Designing a minibinder against ribosomal RNA small subunit methyltransferase J

A phenylalanine, set in a helix one turn from a methionine, is the landmark of this site on ribosomal RNA small subunit methyltransferase J from Gynuella sunshinyii. Facing it is a 73-residue minibinder with four strands and a helix. All structures and binding changes described here come from computer prediction, and none has been measured.

The target sequence: MGHRRLYGGGKGQDLAKAIGLNKASGIKVLDATAGLGRDAFVLASLGCHVQLWERNPVVHALLSDGLLRAEAHSETAEIVTRMELCAGVASAHKTSWPEVIYLDPMFPPSKKSAKPKKDMQLFHQLVQQDLDADELLPWALKTAKNRVVVKRPRIAPYLAGVKPSFELTGKSNRFDVYVNAGF

The starting binder, which is the first running best: RRRRRYRIVREITIEIGGEDYRVSIQRDEDDDDDSKYFLGVRPADDDDDDDEDLLAVFDEDDLEFLLFFLSPR

Computed backbone of the complex, before any changes:
């Protein structure tokens, strides 16, 4: 399996810099919106210890299955030792573990979804976007030791209207970085 | 009578609210130029593929990661 597929080109470089891997190694990252786990896997492949939270039970089940398979695969097993998947909502828990909290309050699946049908009411509930992303930021700012990193579309307003310490703008995405403390 | 247009790449069974569901990631066999993947969801006790709903598309980048790990071994 090629490195290019795992990193998605240049996106991993911007993410790594936003997290602070140019300043420290082995950073403890809480990914509060893990999704299918791509960014968390990139961070773990770069040496981070990543705790993944995904509240959508369908996405969580797919991610859990993927991690179990990656654990059994020789090319990815070592990376997965640095990943821990949790169920539920990260902000419902008090923790002092993370140096960095990563938020990706991303696109509703409805941008790319097929047409809805009546018998898919459960599916719509299961893939509902986390509309509480604005509430995650205050919790993350109080909880992360060093940084909160928010992935945004390039032209999106700031999450919760809170101006970051700095921004890193990539080709398709922007990372808004909120600094609590230096590494 | 419907022929299967979509190839199942991965399928799992999950329980939500006391009910079992089959959740699958599928690729469109009729679209050679599209890297889109579809989420299929149906009740687990429904074995008829004709009743499966292919109602959502994940971002190809996110699904590429998941499909990398779901490939057969």
């Amino acid at each position: 399996m090629g490195h290019r597929r795992l990193y998605g080109g240049g996106k991993g470089q911007d993410l790594a810099k936003a997290i602070g891997l140019n300043k420290a190694s082995g950073i403890k990252v809480l990914d509060a919106t893990a999704g299918l786990g791509r960014d968390a896997f990139v961070l773990a492949s770069l040496g981070c210890h990543v705790q993944l939270w995904e509240r959508n039970p369908v996405v969580h089940a797919l991610l859990s299955d993927g991690l179990l398979r990656a654990e059994a695969h020789s090319e990815t097993a070592e990376i997965v030792t640095r990943m821990e998947l949790c169920a539920g909502v990260a902000s419902a828990h008090k923790t002092s573990w993370p140096e960095v909290i990563y938020l990706d309050p991303m696109f509703p699946p409805s941008k790319k979804s097929a047409k809805p049908k009546k018998d898919m009411q459960l599916f719509h509930q299961l893939v509902q976007q986390d509309l509480d992303a604005d509430e995650l930021l205050p919790w993350a700012l109080k909880t992360a030791k060093n940084r909160v990193v928010v992935k945004r579309p390039r032209i999106a307003p700031y999450l919760a209207g809170v101006k970051p310490s700095f921004e890193l703008t990539g080709k398709s995405n922007r990372f808004d970085v909120y600094v609590n403390a230096g590494f | 009578r419907r022929r299967r247009r979509y190839r199942i790449v991965r399928e799992i069974t999950i329980e939500i609210g006391g009910e079992d569901y089959r959740v699958s990631i599928q690729r469109d066999e009729d679209d050679d130029d599209d890297s889109k993947y579809f989420l299929g969801v149906r009740p687990a006790d429904d074995d008829d593929d004709d009743d499966e709903d292919l109602l959502a598309v994940f971002d190809e980048d996110d699904l590429e990661f998941l499909l990398f790990f779901l490939s057969p071994r």

1. What happens when binder Leu39 goes to Tyr and Phe65 to Gln? Leu39 grazes target Val58, Leu62 and Phe123, while Phe65 packs against target Leu36, Gly37, Arg38 and Phe41. Predicted affinity is lower, and the pair is dropped. The binder has no reliable placement on the target. A polar amide is probably a poor substitute for a ring in this largely nonpolar patch, though Tyr39 may share the blame.

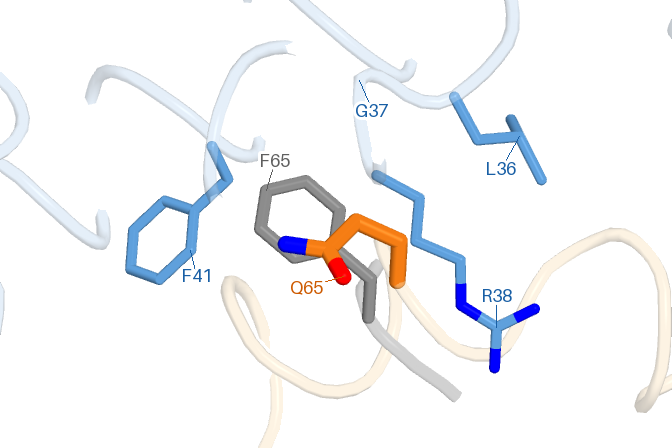
Binder Phe65 to Gln beside target Leu36, Gly37, Arg38 and Phe41, with the old side chain gray, the new one orange and target residues blue. Throughout, dashed lines are the polar contacts of just the one model drawn; a bond that most other predictions lack is treated as absent in the text.

2. How does the binder fare with Tyr21 to Met, Ile25 to Leu and Leu54 to Val? Tyr21 rests on target Leu122, Ile25 has no stable partner, and Leu54 brushes target Ala114. Predicted affinity is about the same, so the running best stands. In a shifted pose, Met21 meets target Phe123 and the other two make no lasting contact. One hydrophobic contact seems to replace another.

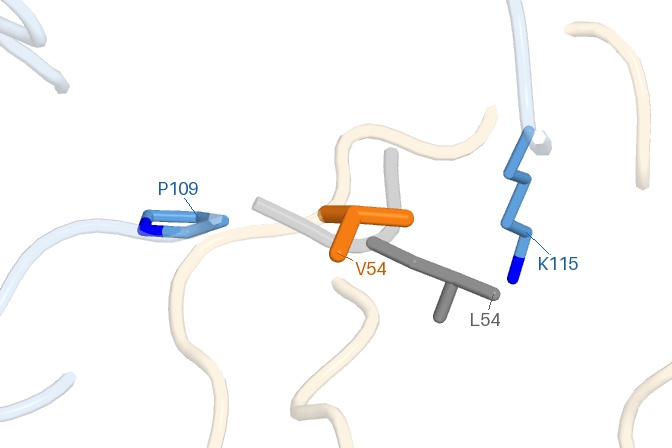
Binder Leu54 to Val near target Pro109 and Lys115, with the old binder laid onto the new pose.

3. What follows from binder Asp53 to Glu, Val57 to Met and Pro72 to Lys? The old residues only skim the target: Asp53 at Lys117 and Met120, Val57 at Pro109, and Pro72 at Arg69. There is little change in predicted affinity, and nothing is kept. The pose moves, Glu53 reaches target Phe123, and binder Asp61 loses its salt bridge to target Lys11. Gain and loss may cancel.

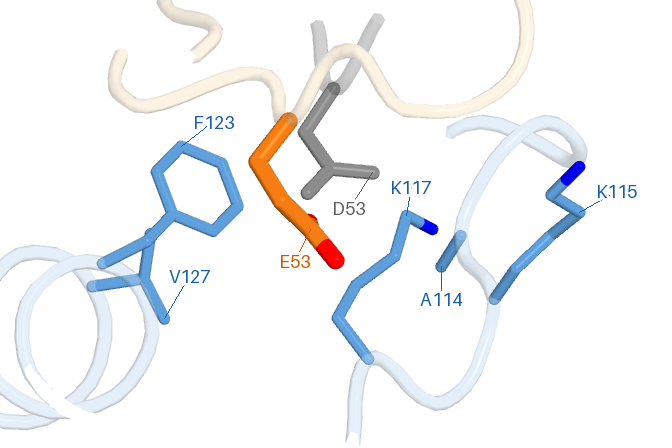
Binder Asp53 to Glu near target Lys117, Phe123 and Val127, with the old binder laid onto the new pose.

4. What is the effect of binder Val23 to Ala and Glu60 to Lys? Val23 sits against target Val58 and Leu62, while Glu60 has no steady partner. Predicted affinity holds level, and neither is adopted. Ala23 only grazes target Val58, but the binder shifts and its Leu39 packs there instead, perhaps compensating. Lys60 also lacks a partner.

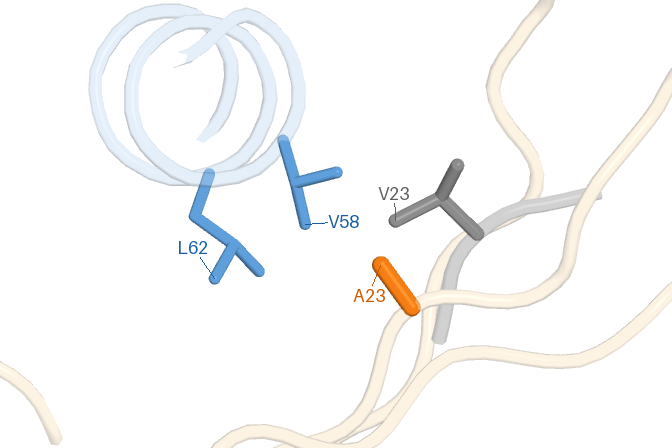
Binder Val23 to Ala beside target Val58 and Leu62.

5. Where do binder Arg10 to Tyr, Ile12 to Val and Ile16 to Met lead? Arg10 lies near the like charge of target Arg69, Ile12 packs on target Leu62, and Ile16 on target Pro57 and Leu126. The running best remains, as predicted affinity is essentially unchanged. With the pose shifted, Tyr10 lies on target Leu62 and hydrogen-bonds to Asp65, while Met16 meets target Pro57 and Val58. The shorter Val12 hardly reaches Leu62, which may offset the new contacts.

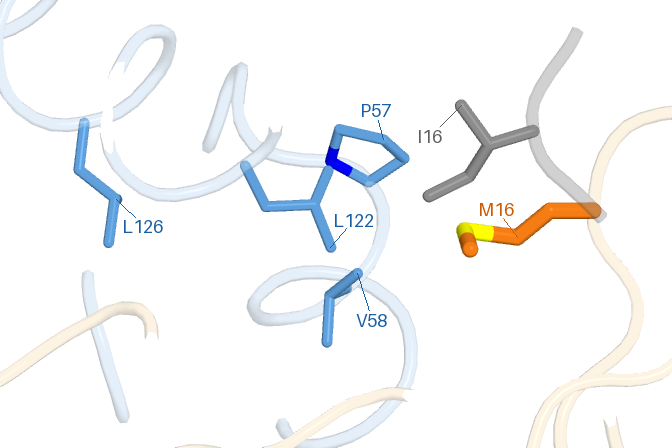
Binder Ile16 to Met among target Pro57, Val58, Leu122 and Leu126.

6. What comes of binder Arg1 to Gln, Arg27 to Leu and Phe68 to Trp? Neither arginine holds a target contact, and Phe68 leans on target Leu6 and Thr76. Predicted affinity stays about where it was, and the set is discarded. Trp68 keeps the same partners and the other two gain none, so the larger ring seems merely tolerated here.

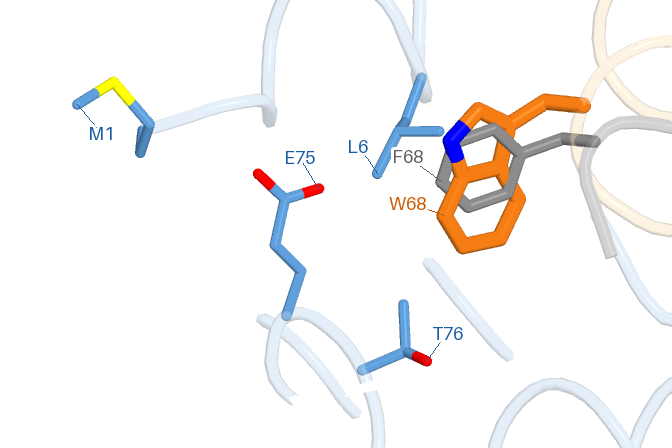
Binder Phe68 to Trp near target Leu6, Glu75 and Thr76.

7. How do binder Val23 to Leu, Phe58 to Ile and Phe65 to Ala turn out? Val23 touches target Val58 and Leu62, both phenylalanines touch target Leu36, and Phe65 also covers target Gly37, Arg38 and Phe41. The result is lower predicted affinity, and none is kept. No trustworthy pose emerges. Both trials that remove Phe65 end this way, suggesting that its ring anchors the helix, although neither isolates it.

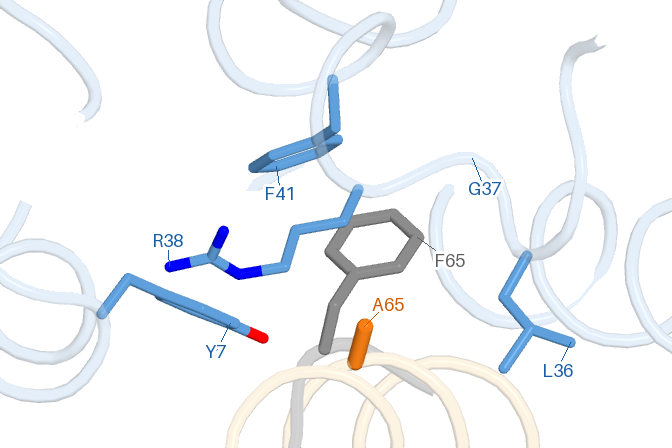
Binder Phe65 to Ala beside target Leu36, Gly37, Arg38 and Phe41.

8. What if binder Glu64 goes to Leu, Phe68 to Trp and Leu70 to Val? Glu64 forms a salt bridge with target Arg5, Phe68 contacts target Leu6 and Thr76, and Leu70 makes a backbone hydrogen bond to target Arg69. Predicted affinity is higher, and all three enter the running best. Leu64 and Trp68 have no steady partners, and Val70 just brushes Arg69. Binder Phe58 gains target Pro109, while binder Asp61 loses target Lys11. These contacts do not explain the improvement.

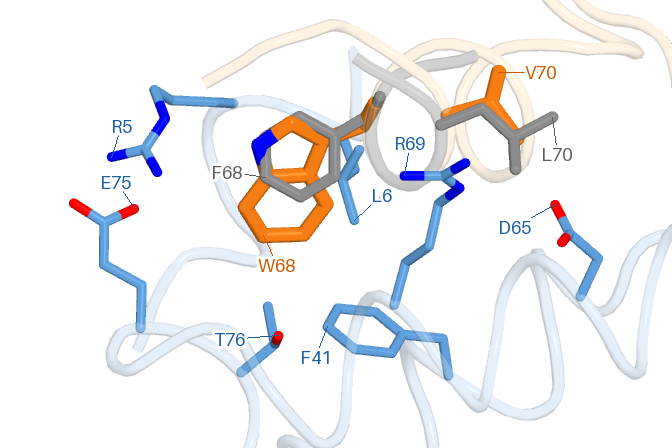
Binder Phe68 to Trp and Leu70 to Val near target Leu6, Phe41, Arg69 and Thr76.

9. What do binder Arg10 to Tyr and Val23 to Ala do together? Arg10 now pairs with target Asp65 but also presses against the positive target Arg69, and Val23 packs on target Val58 and Leu62. Predicted affinity is far higher, and both are carried forward. Tyr10 lies on Leu62 and hydrogen-bonds to Asp65 and Arg69, while Ala23 touches its partners only lightly. The pose shifts, bringing binder Val41 onto target Val58 and binder Asp61 into salt bridges with target Arg5 and Lys11. Tyrosine plausibly removes repulsion while alanine leaves room to settle. Each appeared in an earlier trial without a gain, so the benefit seems to depend on context.

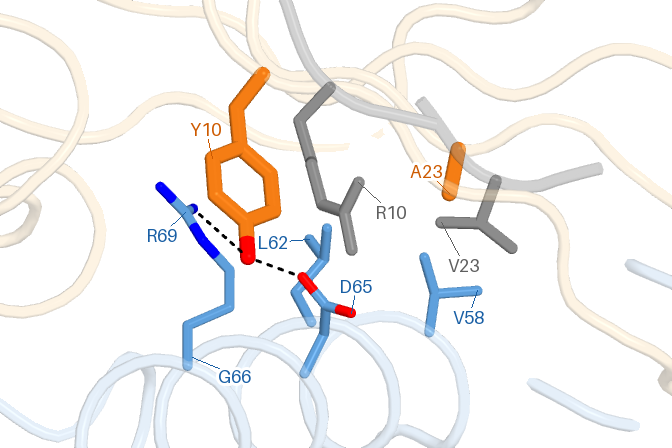
Binder Arg10 to Tyr and Val23 to Ala beside target Val58, Leu62, Asp65 and Arg69.

10. What happens with binder Leu54 to Ser, Glu60 to Ala and Ser71 to Val? Leu54 skims target Lys111, Ser113 and Lys115, Glu60 now has a salt bridge to target Arg5, and Ser71 is unpartnered. Predicted affinity comes out lower, so the running best stays. Ser54 packs on Lys111, while Ala60 and Val71 hold no contact. Both Glu60's and binder Asp61's bridges to Arg5 are gone, a possible cause. The harmless loss of Glu60 in trial 4 came when it had no partner.

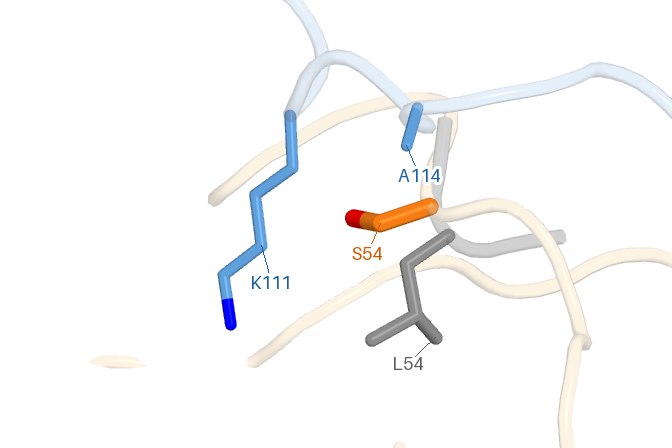
Binder Leu54 to Ser near target Lys111 and Ala114.

11. How does the design respond to binder Pro43 to Lys, Leu54 to Tyr and Leu63 to Tyr? Pro43 rests on target Met120, Leu54 skims the target's Lys111 loop, and Leu63 packs on target Leu36. With predicted affinity lower, the set is dropped. Lys43 only brushes target Leu122, Tyr54 grazes target Pro109, and Tyr63 has no steady contact. Losing the nonpolar packing on Met120 and Leu36 is a likely cost.

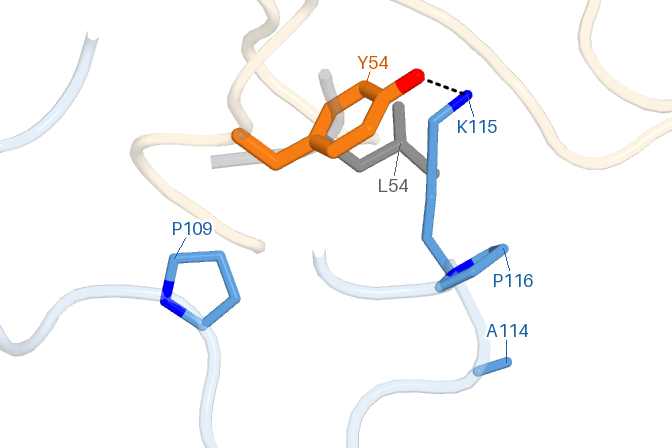
Binder Leu54 to Tyr near target Pro109, Ala114, Lys115 and Pro116.

12. What follows from binder Leu55 to Val and Trp68 to Asn? Leu55 packs on target Phe123. Trp68 by now spreads over target Gly2, His3, Leu6, Phe41 and Thr76 and hydrogen-bonds to Glu75. Predicted affinity is lower, and neither is kept. The pose shifts, Asn68 retains only Leu6, and Val55 moves to target Val58, with a backbone hydrogen bond to target Asn56. A small amide probably cannot cover what an aromatic ring does, though leaving Phe123 may also matter.

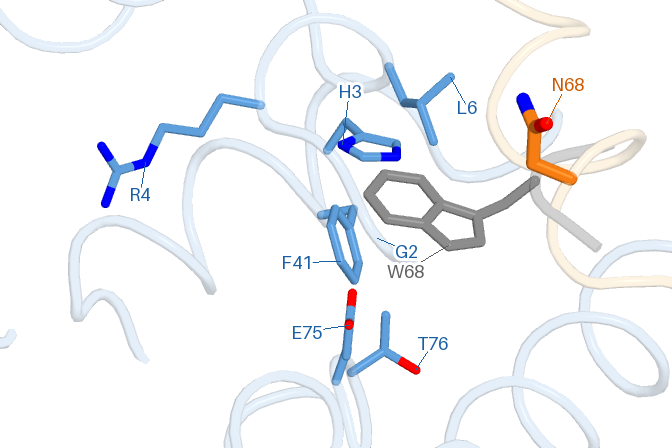
Binder Trp68 to Asn among target Gly2, His3, Leu6, Phe41, Glu75 and Thr76.

13. What is the effect of binder Leu54 to Glu, Leu63 to Phe and Ser71 to Phe? Leu54 lightly touches the target's Lys111 loop, Leu63 sits on target Leu36, and Ser71 has no partner. Predicted affinity is far lower, leaving the running best in place. Glu54 grazes target Ser110, neither new ring finds a stable contact, and binder Leu64 loses its more recent packing on target Arg5 and Leu6. As in trial 11, an aromatic at 63 gives up Leu36, hinting that leucine fits better, but both trials also alter position 54.

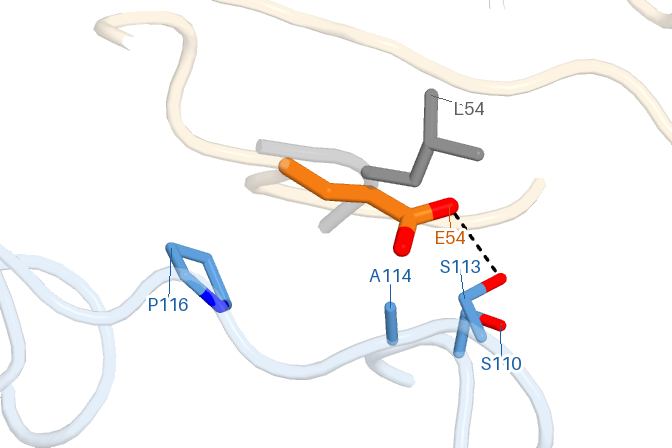
Binder Leu54 to Glu near target Ser110, Ser113, Ala114 and Pro116.

14. What comes of binder Asp46 to Tyr and Leu67 to Gln? Neither old residue has a steady target contact. Predicted affinity is lower, and both are discarded. The new residues make no contact either, yet binder Asp61 and Leu64 lose target Arg5, and binder Trp68 trades target His3 for His73. The effect looks indirect, and its cause is unclear.

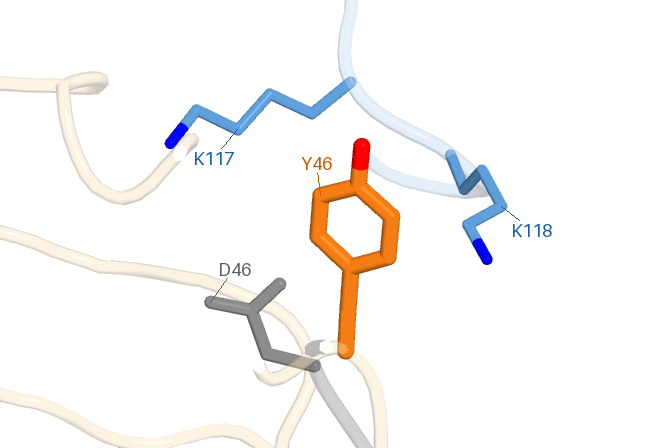
Binder Asp46 to Tyr near target Lys117 and Lys118.

15. Where do binder Val41 to Tyr and Pro72 to Gly lead? Val41 nestles among target Val58, Met120 and Phe123, while Pro72 has no lasting contact. The pair gives far lower predicted affinity and is dropped. Tyr41 meets target Val58 and Leu122, Gly72 remains unpartnered, and in the shifted pose the binder's helix loses contacts with target His3, Arg5 and Leu36. The ring may be too bulky for the space valine fills, though glycine's flexibility could contribute.

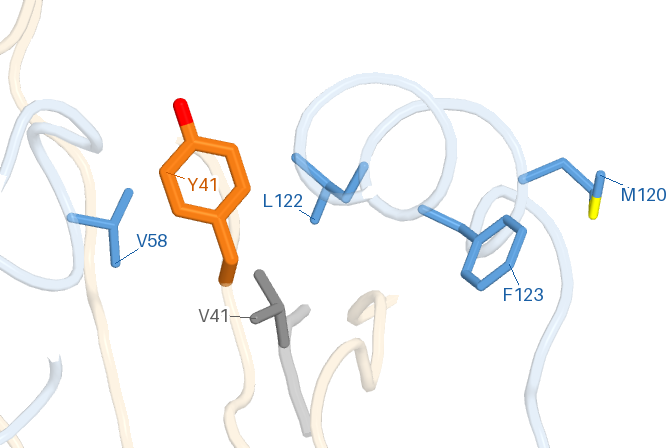
Binder Val41 to Tyr among target Val58, Met120, Leu122 and Phe123.

16. What does binder Phe69 to Val do alone? Phe69 lies against target Arg69, Ala70, His73 and Thr76. Predicted affinity is higher, and this replacement joins the running best. Val69 packs on target Gly66 and Ala70, while binder Trp68 gains packing on target Glu75 and binder Asp53 on target His124. Binder Asp61 loses its bridge to target Arg5. Glycine and alanine leave a shallow helix surface, which a compact side chain probably fits more closely.

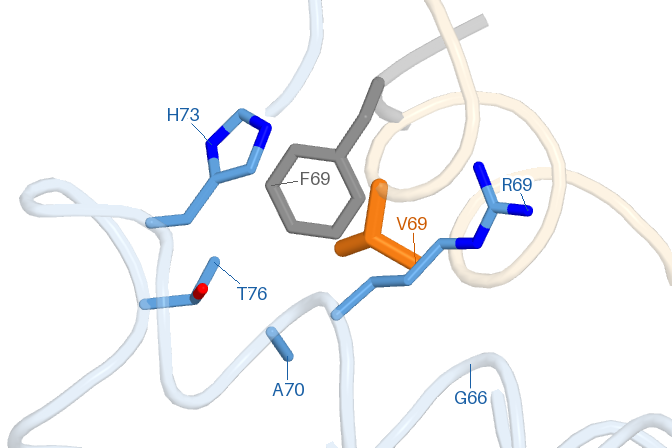
Binder Phe69 to Val beside target Gly66, Arg69, Ala70, His73 and Thr76.

17. How do binder Glu19 to Arg, Ser24 to Ala and Phe58 to Pro turn out? The first two have no stable partners, and Phe58 packs on target Leu36, Phe107 and Pro108. Predicted affinity is far lower, and none is kept. The pose shifts, Arg19 forms a salt bridge with target Asp119, Ala24 stays unpartnered, and Pro58 retains only Pro108. Proline lacks both the ring's reach and a strand's backbone NH, which may outweigh the new bridge. Trial 7 also removed this ring, likewise alongside other replacements.

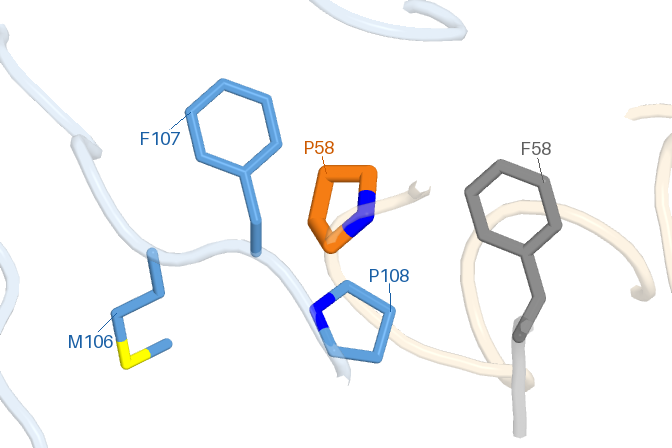
Binder Phe58 to Pro near target Met106, Phe107 and Pro108, with the old binder laid onto the new pose.

The best design overall comes from trial 16 and carries Arg10 to Tyr, Val23 to Ala, Glu64 to Leu, Phe68 to Trp, Phe69 to Val and Leu70 to Val. Its interface is confidently modelled, and its predicted affinity is far higher than the starting binder's.

The final sequence: RRRRRYRIVYEITIEIGGEDYRASIQRDEDDDDDSKYFLGVRPADDDDDDDEDLLAVFDEDDLLFLLWVVSPR

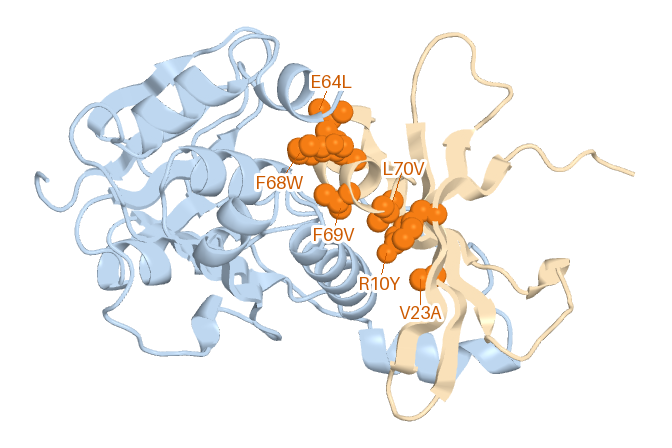
The whole final complex, with the target pale blue, the binder pale orange and side chains that differ from the start as orange spheres.

The predictions favor aromatics at three binder positions: Phe58 against target Leu36, Phe107 and Pro108, Phe65 against target Gly37 and Phe41, and Trp68 across target His3, Leu6 and Thr76. They favor aliphatic side chains elsewhere, with binder Val41 and Leu55 on target Phe123, binder Leu63 on target Leu36, and binder Val69 on target Gly66 and Ala70. On the binder's sheet they prefer Tyr10, which packs on target Leu62 and hydrogen-bonds to Asp65, together with a small Ala23. Acidic binder residues at 60 and 61 complement target Arg5 and Lys11, and the binder's backbone at 55 and 57 pairs with target Lys111 and Pro109.

The predictions argue against stripping the rings from binder positions 58, 65 or 68, and against placing rings at 41, 63 or 69. Only the preference for valine at 69 rests on an isolated replacement, and the rest is inferred from replacements made in groups.